# Covering the Asp50–Asn76 face of a SPOR domain with a three-helix minibinder

The binder covers a patch on one face of its target, a SPOR domain-containing protein. The patch combines a short helical stretch, which offers acidic side chains beside a greasy one, with neighboring loops rich in proline and glycine and an exposed aromatic ring on a strand. SPOR domains are best known for binding bacterial cell-wall peptidoglycan.

Both the structures and the outcomes below are computed by a model that scores predicted interfaces; nothing here was measured.

Target sequence: MMVAVLMLAGCGAGEPDKPAKVQAPAVAQVAVPQWDVLVAEPKAVSDLTDRLIEHGFPSFVAVRDGKERVLLGPFNSRAEAEEKRAQLAMKMSYAASVVDHPQ

Starting binder sequence: PPPSPQEQQQLEYYRNLFERMLQRFQELMKEIKKAKSKKERRKILRIMRAILDIMEDILKKMPESEEYLRLYRYYLRYRRLFKRVKKRFNNA

In the starting model, the binder is a 92-residue, three-helix protein. Helix 1 runs past target Val32, Asn76, Gly73, Pro74, Pro58 and Phe60, and its Arg24 forms a salt bridge with target Asp50. On helix 2, Arg46 pairs with target Glu54, while Ile47, Ala50 and Ile54 line the target helix around Ile53. Helix 3 reaches target Pro16, Lys18 and Pro19 through Tyr74, Arg77, Tyr78 and Leu81. This design is the first template, and a variant replaces it only when predicted to be better.

## Trial 1: p.Ile47Asn + p.Arg70Val

What happens when helix 2 swaps a greasy side chain for a polar one at position 47, while helix 3 trades Arg70 for Val?

Result: The pair is predicted to be strongly damaging, so the template stays. Binder Ile47 rests against target Asp50; Asn47 keeps only glancing contact with Asp50, Ile53 and Glu54, and the binder shifts. Position 70 has no steady contact either way. A likely reason is that polar Asn gives up the hydrophobic surface Ile supplied near Ile53.

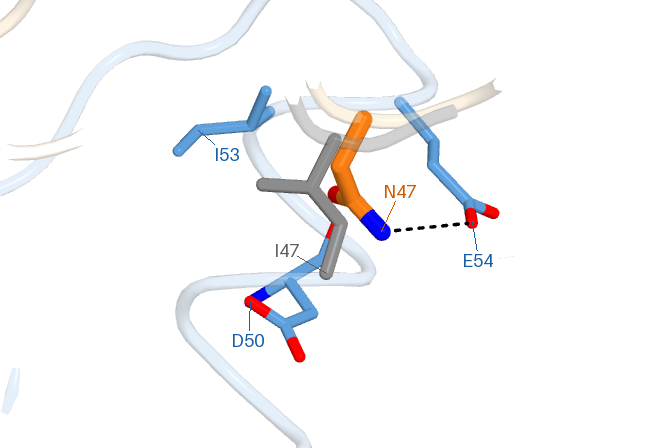
Close-up of p.Ile47Asn near target Asp50, Ile53 and Glu54, with the old side chain gray, the new one orange and the target blue. Dashes in these pictures mark polar contacts in a single prediction; the text follows the consensus of the predictions, so the two can differ.

## Trial 2: p.Tyr13Phe + p.Arg24Tyr + p.Ile47Lys

Can helix 1 lose the Tyr13 hydroxyl and the Arg24 charge while helix 2 gains a Lys at position 47?

Result: Together these substitutions are predicted to be strongly damaging, and the template is unchanged. In it, Tyr13 sits against target Gly73 and Pro74, Arg24 pairs with Asp50, and Ile47 also touches Asp50. The variant yields no reliable pose, so its new contacts cannot be read. Tyr24 cannot replace the positive charge facing Asp50, which may contribute, but the three effects are not separated.

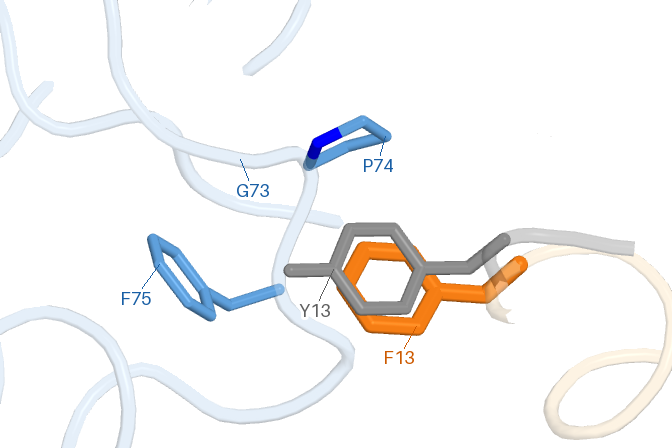
Close-up of p.Tyr13Phe near target Gly73, Pro74 and Phe75.

## Trial 3: p.Gln23Trp + p.Ala50Asn

Does a large aromatic at position 23 of helix 1, joined by a polar Asn at position 50 of helix 2, improve the fit?

Result: This pair is predicted to be strongly damaging, and the template stays. Gln23 only grazes target Lys18, and Trp23 finds no steady partner. Asn50 still contacts Ile53 and Glu54, as Ala50 did, and its side chain adds a hydrogen bond to the backbone of Glu54. The binder nevertheless moves. Asn is bulkier than Ala, so a tight fit at position 50 may be part of the reason.

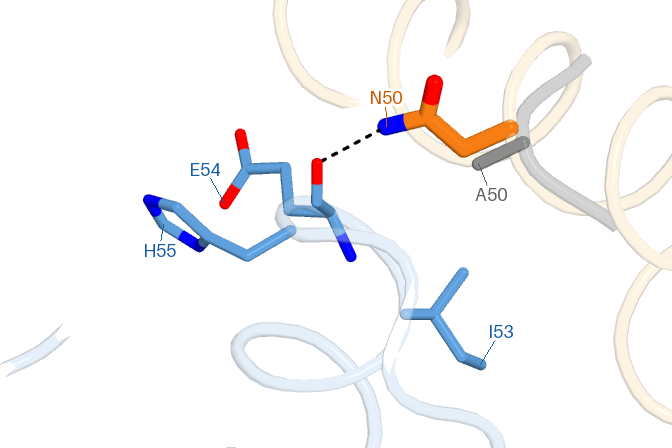
Close-up of p.Ala50Asn near target Ile53, Glu54 and His55.

## Trial 4: p.Gln9Arg + p.Leu17Gln

What do two changes on helix 1 do, one adding a positive charge and the other replacing a greasy Leu with polar Gln?

Result: The pair is predicted to be advantageous, and this variant becomes the template. Arg9 still lies against target Val32 but loses the hydrogen bond that Gln9 made to its backbone. Gln17 keeps Leu17's contact with Pro58 and adds a side-chain hydrogen bond to the backbone of Gly73. Gln's ability to pair with exposed backbone may help, though the trial does not show which substitution matters more.

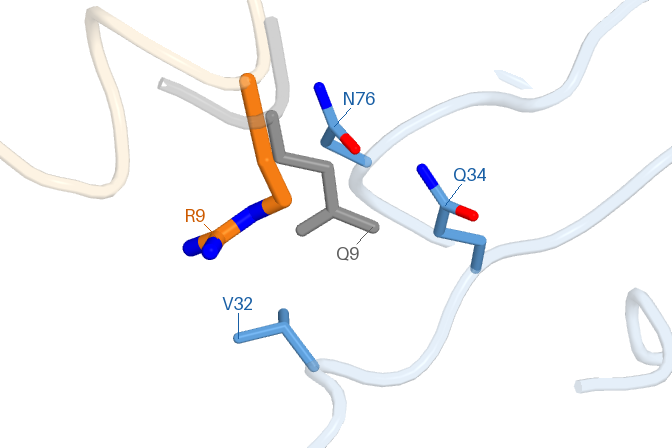
Close-up of p.Gln9Arg near target Val32, Gln34 and Asn76.

## Trial 5: p.Lys43Pro + p.Ala50Leu

Can helix 2 accept a Pro at position 43 and a larger hydrophobic side chain at position 50?

Result: The two are predicted to be strongly damaging, so the trial 4 design remains the template. Lys43's slight contact with target Glu54 disappears. Leu50 rests on Glu54 instead of Ile53, the binder shifts, and Ile54 loses Gly56. New contacts from Arg20 to the Val61 backbone and from Ile47 to Ile53 do not compensate. Pro commonly disrupts helices, which may matter as much as the added bulk of Leu.

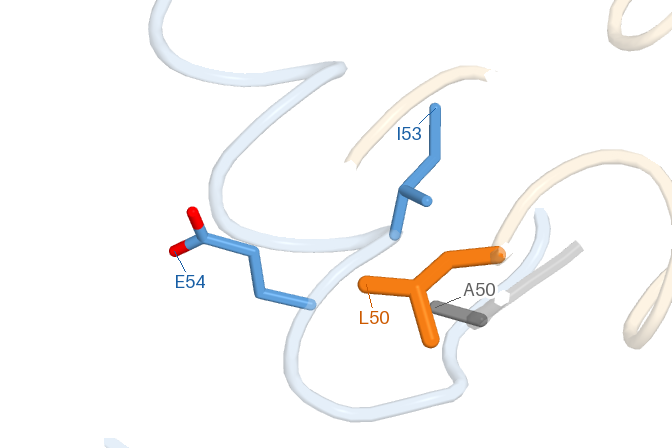
Close-up of p.Ala50Leu near target Ile53 and Glu54.

## Trial 6: p.Arg9Leu + p.Met21Trp

How does helix 1 fare with a greasy Leu in place of Arg9 and a broad Trp in place of Met21?

Result: The combination is predicted to be strongly damaging, and the template holds. There, Arg9 contacts target Val32, while Met21 nestles against Ile53 and Pro58. The model finds no dependable placement for the variant, leaving its contacts unknown. Trp is much larger than Met and may be too big for this site, but the loss of Arg9's charge is tested at the same time.

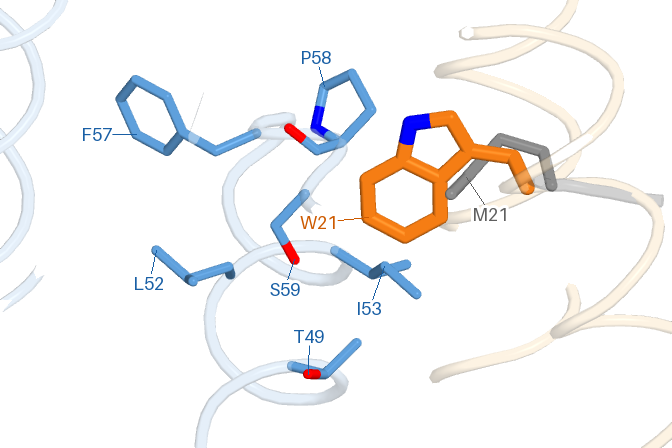
Close-up of p.Met21Trp laid onto the earlier design's pose, near target Thr49, Leu52, Ile53, Phe57, Pro58 and Ser59.

## Trial 7: p.Arg20Asn + p.Glu27Gln

Does helix 1 need the long, charged side chain at position 20, and does the charge at position 27 matter?

Result: These substitutions are predicted to be damaging, so the template is kept. Arg20 lies along the ring of target Phe60, whereas Asn20 makes no steady contact, and the binder shifts. Position 27 touches nothing steadily before or after. The simplest inference is that Asn is too short to cover Phe60 as Arg does.

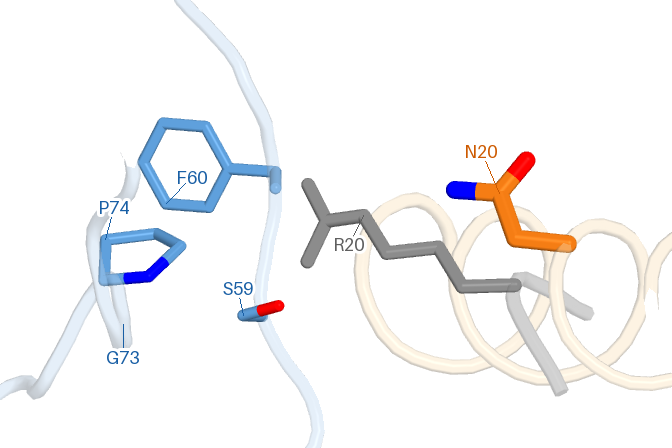
Close-up of p.Arg20Asn near target Ser59, Phe60, Gly73 and Pro74.

## Trial 8: p.Arg24Leu + p.Ile47Arg

What if the positive charge leaves position 24 on helix 1 and another appears at position 47 on helix 2?

Result: This exchange is predicted to be strongly damaging, and the template does not change. Arg24 makes the salt bridge with target Asp50, and Ile47 contacts Asp50 and Glu54. No trustworthy pose emerges for the variant. Uncharged Leu24 cannot form that salt bridge, and Arg47 evidently does not make up for it in the prediction, though the two effects remain entangled.

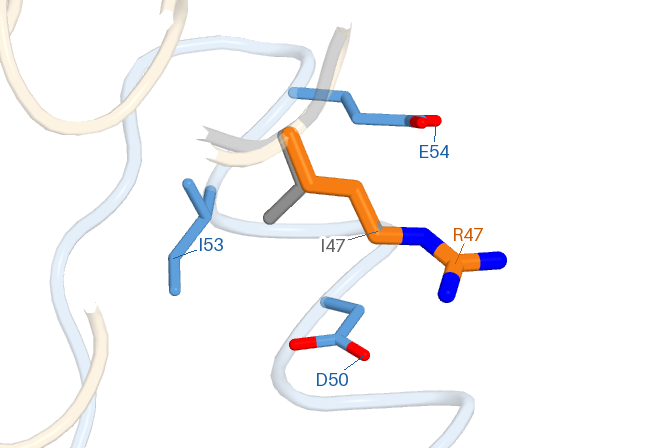
Close-up of p.Ile47Arg laid onto the earlier design's pose, near target Asp50, Ile53 and Glu54.

## Trial 9: p.Ala50Met + p.Ile54Val

Can hydrophobic bulk move along helix 2, growing at position 50 and shrinking at position 54?

Result: The swap is predicted to be strongly damaging, leaving the template in place. Ala50 touches target Ile53, and Ile54 reaches Ile53, Gly56 and Pro58. The variant's pose is too uncertain to interpret. Both new side chains are hydrophobic, so size is the likelier issue: Met may crowd position 50, Val may underfill position 54, or both.

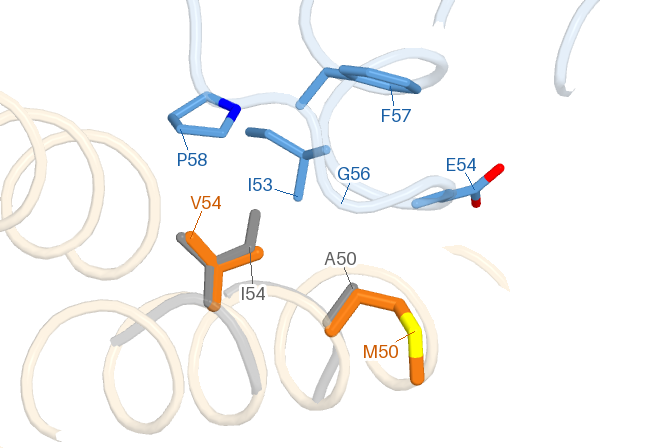
Close-up of p.Ala50Met and p.Ile54Val laid onto the earlier design's pose, near target Ile53, Glu54, Gly56, Phe57 and Pro58.

## Trial 10: p.Tyr13Gly + p.Arg20Tyr + p.Ile47Val

What follows from removing the side chain at position 13, placing an aromatic at position 20 and trimming position 47?

Result: The trio is predicted to be damaging, and the template stays. Tyr13 covers target Gly73, Pro74 and Phe75; Gly13 merely brushes Pro74. Tyr20 still contacts Phe60, and Val47 touches Asp50, Ile53 and Glu54. The binder shifts, bringing Gln10 against Asn76 and Gln17 against Gly73. Loss of surface at position 13 is a plausible cause, since the other two sites keep their contacts.

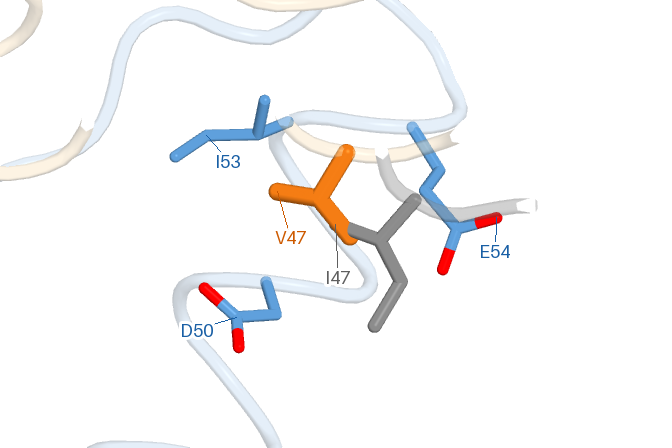
Close-up of p.Ile47Val near target Asp50, Ile53 and Glu54.

## Trial 11: p.Gln10Asp + p.Leu22Met + p.Arg84Ala

Does a negative charge suit position 10 on helix 1, alongside changes at position 22 and at position 84 on helix 3?

Result: The set is predicted to be advantageous and becomes the new template. Asp10 preserves the hydrogen bond that Gln10 makes to target Asn76. Positions 22 and 84 have no steady target contact before or after. Asp is a good polar partner for Asn, but because that bond was already present, the contacts do not explain the gain.

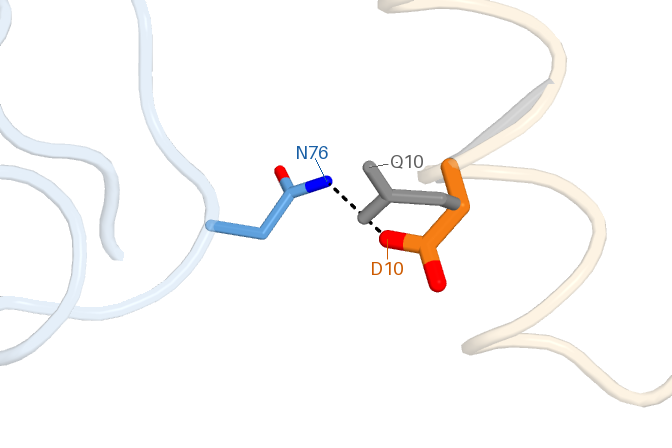
Close-up of p.Gln10Asp near target Asn76, with the old binder laid onto the new pose.

## Trial 12: p.Arg9Gln + p.Asp10Gln

Can helix 1 do without both neighboring charges, with Gln at positions 9 and 10?

Result: The double substitution is predicted to be damaging, so the trial 11 design remains the template. Gln9 still contacts target Val32, and Gln10 still hydrogen-bonds to Asn76. The binder shifts, however: Gln6 gains Val32, while Arg20 loses its side-chain hydrogen bond to the Gly73 backbone. That loss may contribute, but the direct contacts at positions 9 and 10 do not account for the result.

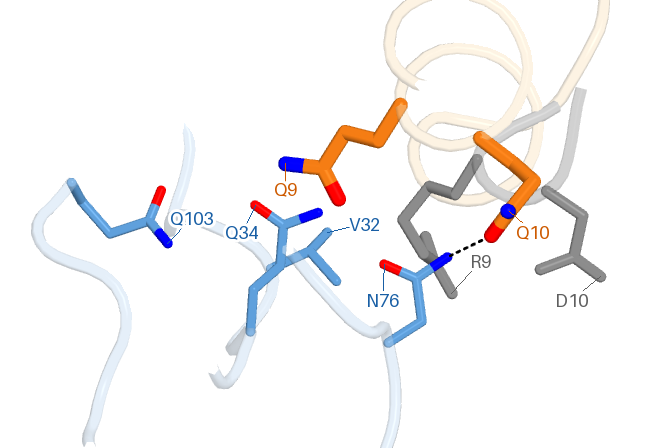
Close-up of p.Arg9Gln and p.Asp10Gln near target Val32, Gln34, Asn76 and Gln103.

## Trial 13: p.Gln26Arg + p.Ile47Val

Is a slightly smaller hydrophobic enough at position 47 when Arg replaces Gln26 on helix 1?

Result: The pair is predicted to be tolerated, with no clear change, and the template is retained. Ile47 contacts target Asp50 and Glu54; Val47 keeps both and also touches Ile53. Position 26 makes no steady contact in either design. Val probably works here because it remains hydrophobic and close to Ile in size.

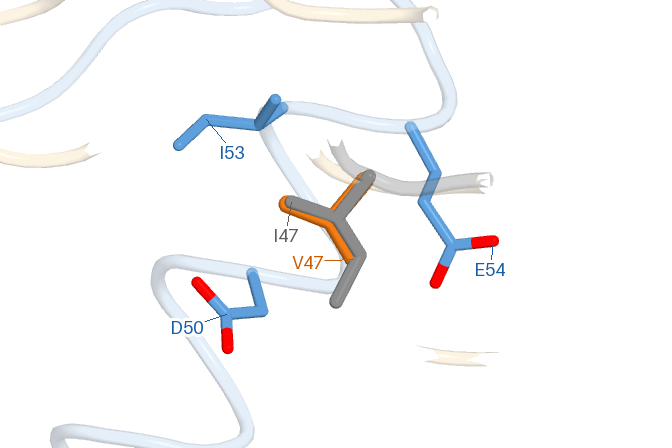
Close-up of p.Ile47Val near target Asp50, Ile53 and Glu54.

## Trial 14: p.Tyr78Leu + p.Leu81Ala

How much does the template depend on these two helix 3 side chains?

Result: Their replacement is predicted to be tolerated, about level with the template, which stays. Neither position has steady target contact in the current template, unlike in the starting model, and neither gains any here. Arg9 picks up a contact with target Asn76. With no interface role to lose, the neutral outcome is unsurprising.

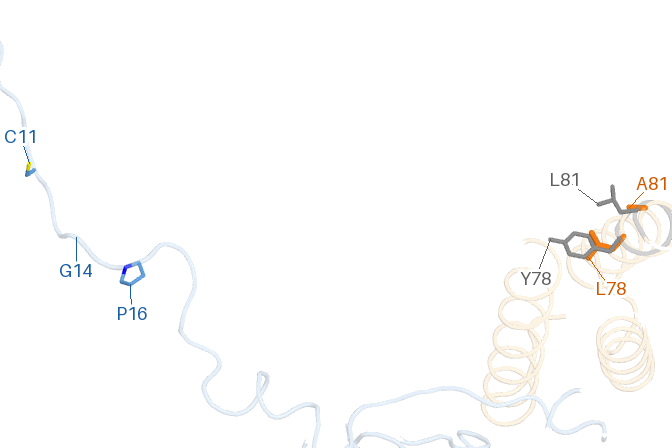
Close-up of p.Tyr78Leu and p.Leu81Ala near target Cys11, Gly14 and Pro16.

## Trial 15: p.Arg20Phe + p.Tyr74His

Could an aromatic side chain at position 20 serve against target Phe60, with His at position 74 on helix 3?

Result: The pair is predicted to be strongly damaging, and the template stands. Arg20 both covers Phe60 and hydrogen-bonds through its side chain to the backbone of Gly73. Phe20 retains the ring contact but loses the hydrogen bond, and the binder shifts. Position 74 has no steady contact either way. Phe's lack of a polar group is the likely weakness.

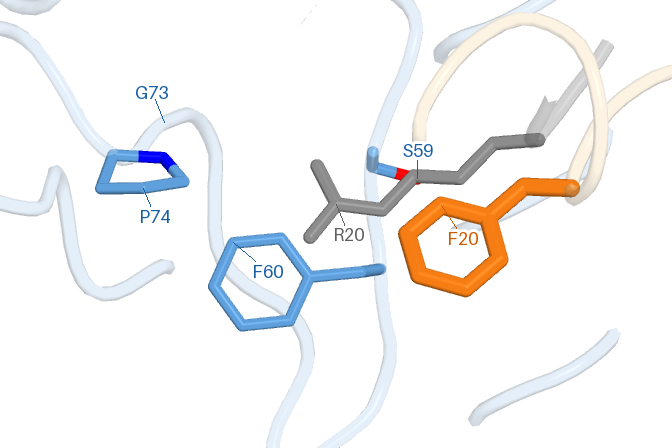
Close-up of p.Arg20Phe near target Ser59, Phe60, Gly73 and Pro74.

## Trial 16: p.Tyr13Ser + p.Tyr78Phe

Can a small polar side chain replace Tyr13 while helix 3 loses the Tyr78 hydroxyl?

Result: This variant is predicted to be damaging, so the template remains. Ser13 hydrogen-bonds through its side chain to the backbone of target Pro74 but gives up Tyr13's broader contact with Gly73, Pro74 and Phe75. The binder shifts, and Gln17 loses both Pro58 and its bond to Gly73. Position 78 is away from the target in both designs. Ser is probably too small to cover this loop.

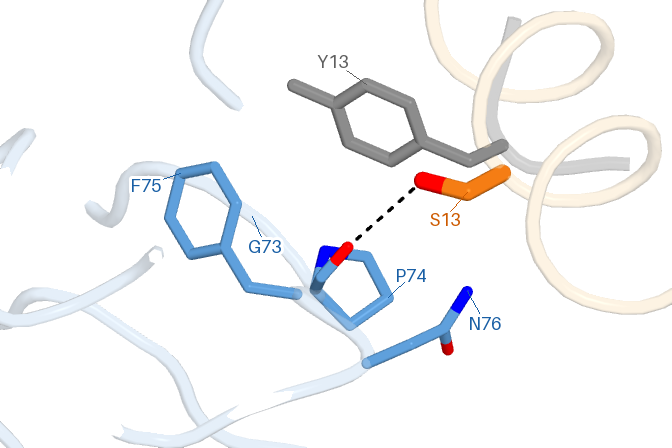
Close-up of p.Tyr13Ser near target Gly73, Pro74, Phe75 and Asn76.

## Trial 17: p.Tyr13Ile + p.Glu19Gln

What does a compact, branched hydrophobic do at position 13, paired with a neutral Gln at position 19?

Result: The pair is predicted to be advantageous, and this design becomes the template. Ile13 contacts only target Pro74, fewer residues than Tyr13 reached, and Gln17 loses its hydrogen bond to Gly73. Arg20 gains a side-chain hydrogen bond to the Ser59 backbone. Position 19 has no steady contact. Ile offers Pro74 a fitting greasy surface, but the contacts do not fully explain the gain.

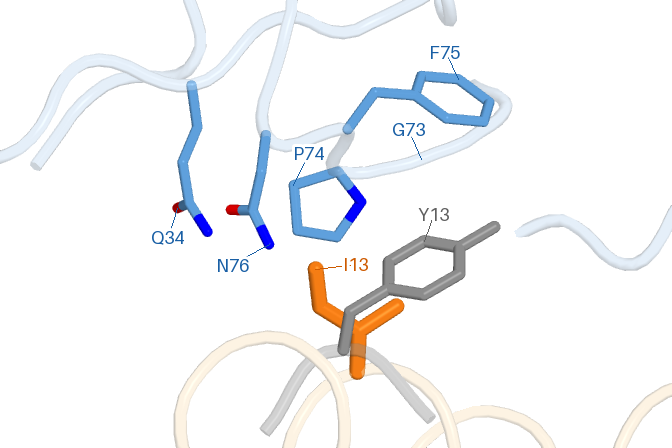
Close-up of p.Tyr13Ile near target Gln34, Gly73, Pro74, Phe75 and Asn76.

## The best design

The trial 17 design is the overall best, predicted to be far better than the start. It carries p.Gln9Arg, p.Gln10Asp, p.Tyr13Ile, p.Leu17Gln, p.Glu19Gln, p.Leu22Met and p.Arg84Ala.

Final binder sequence: PPPSPQEQRDLEIYRNQFQRMMQRFQELMKEIKKAKSKKERRKILRIMRAILDIMEDILKKMPESEEYLRLYRYYLRYRRLFKAVKKRFNNA

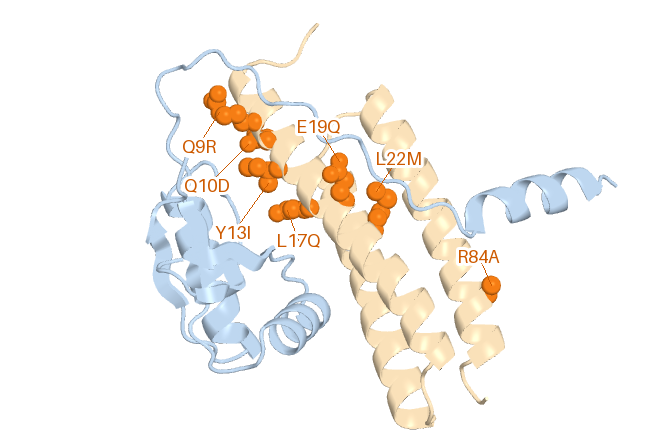
The whole final complex, with the target pale blue, the binder pale orange and the side chains that differ from the start shown as orange spheres.

## What this target wants from a binder

The predictions favor an interface carried by helices 1 and 2. Around target Ile53 and Pro58, they favor keeping Met21 and Ile54, a small Ala at position 50, and a hydrophobic side chain at position 47. Val47 is tolerated in one pair, while Asn, Lys and Arg there appear only in strongly damaging sets. Every larger side chain tried at position 50 also does, though always with a partner substitution.

Charge matters beside this greasy center. Arg24 faces target Asp50 and Arg46 faces Glu54; both variants that remove Arg24 are predicted to fare much worse, while Arg46 was never tested. Arg20 looks valuable because it can cover Phe60 and hydrogen-bond to nearby backbone. Asn, Tyr and Phe all accompany losses there, and the last two show that touching the ring is not sufficient.

Along the loops, position 13 favors Ile against Pro74, with Gly and Ser appearing too small. Phe13 was tried only among other disruptive changes, so it remains unresolved. Arg9 near Val32, Asp10 near Asn76 and Gln17 near Pro58 belong to the favored design, but their separate contributions are unknown. Helix 3 seems freer to vary at positions 78 and 81. The main things to avoid are bulk at position 50, polar or charged groups at position 47, and loss of the Arg24 charge.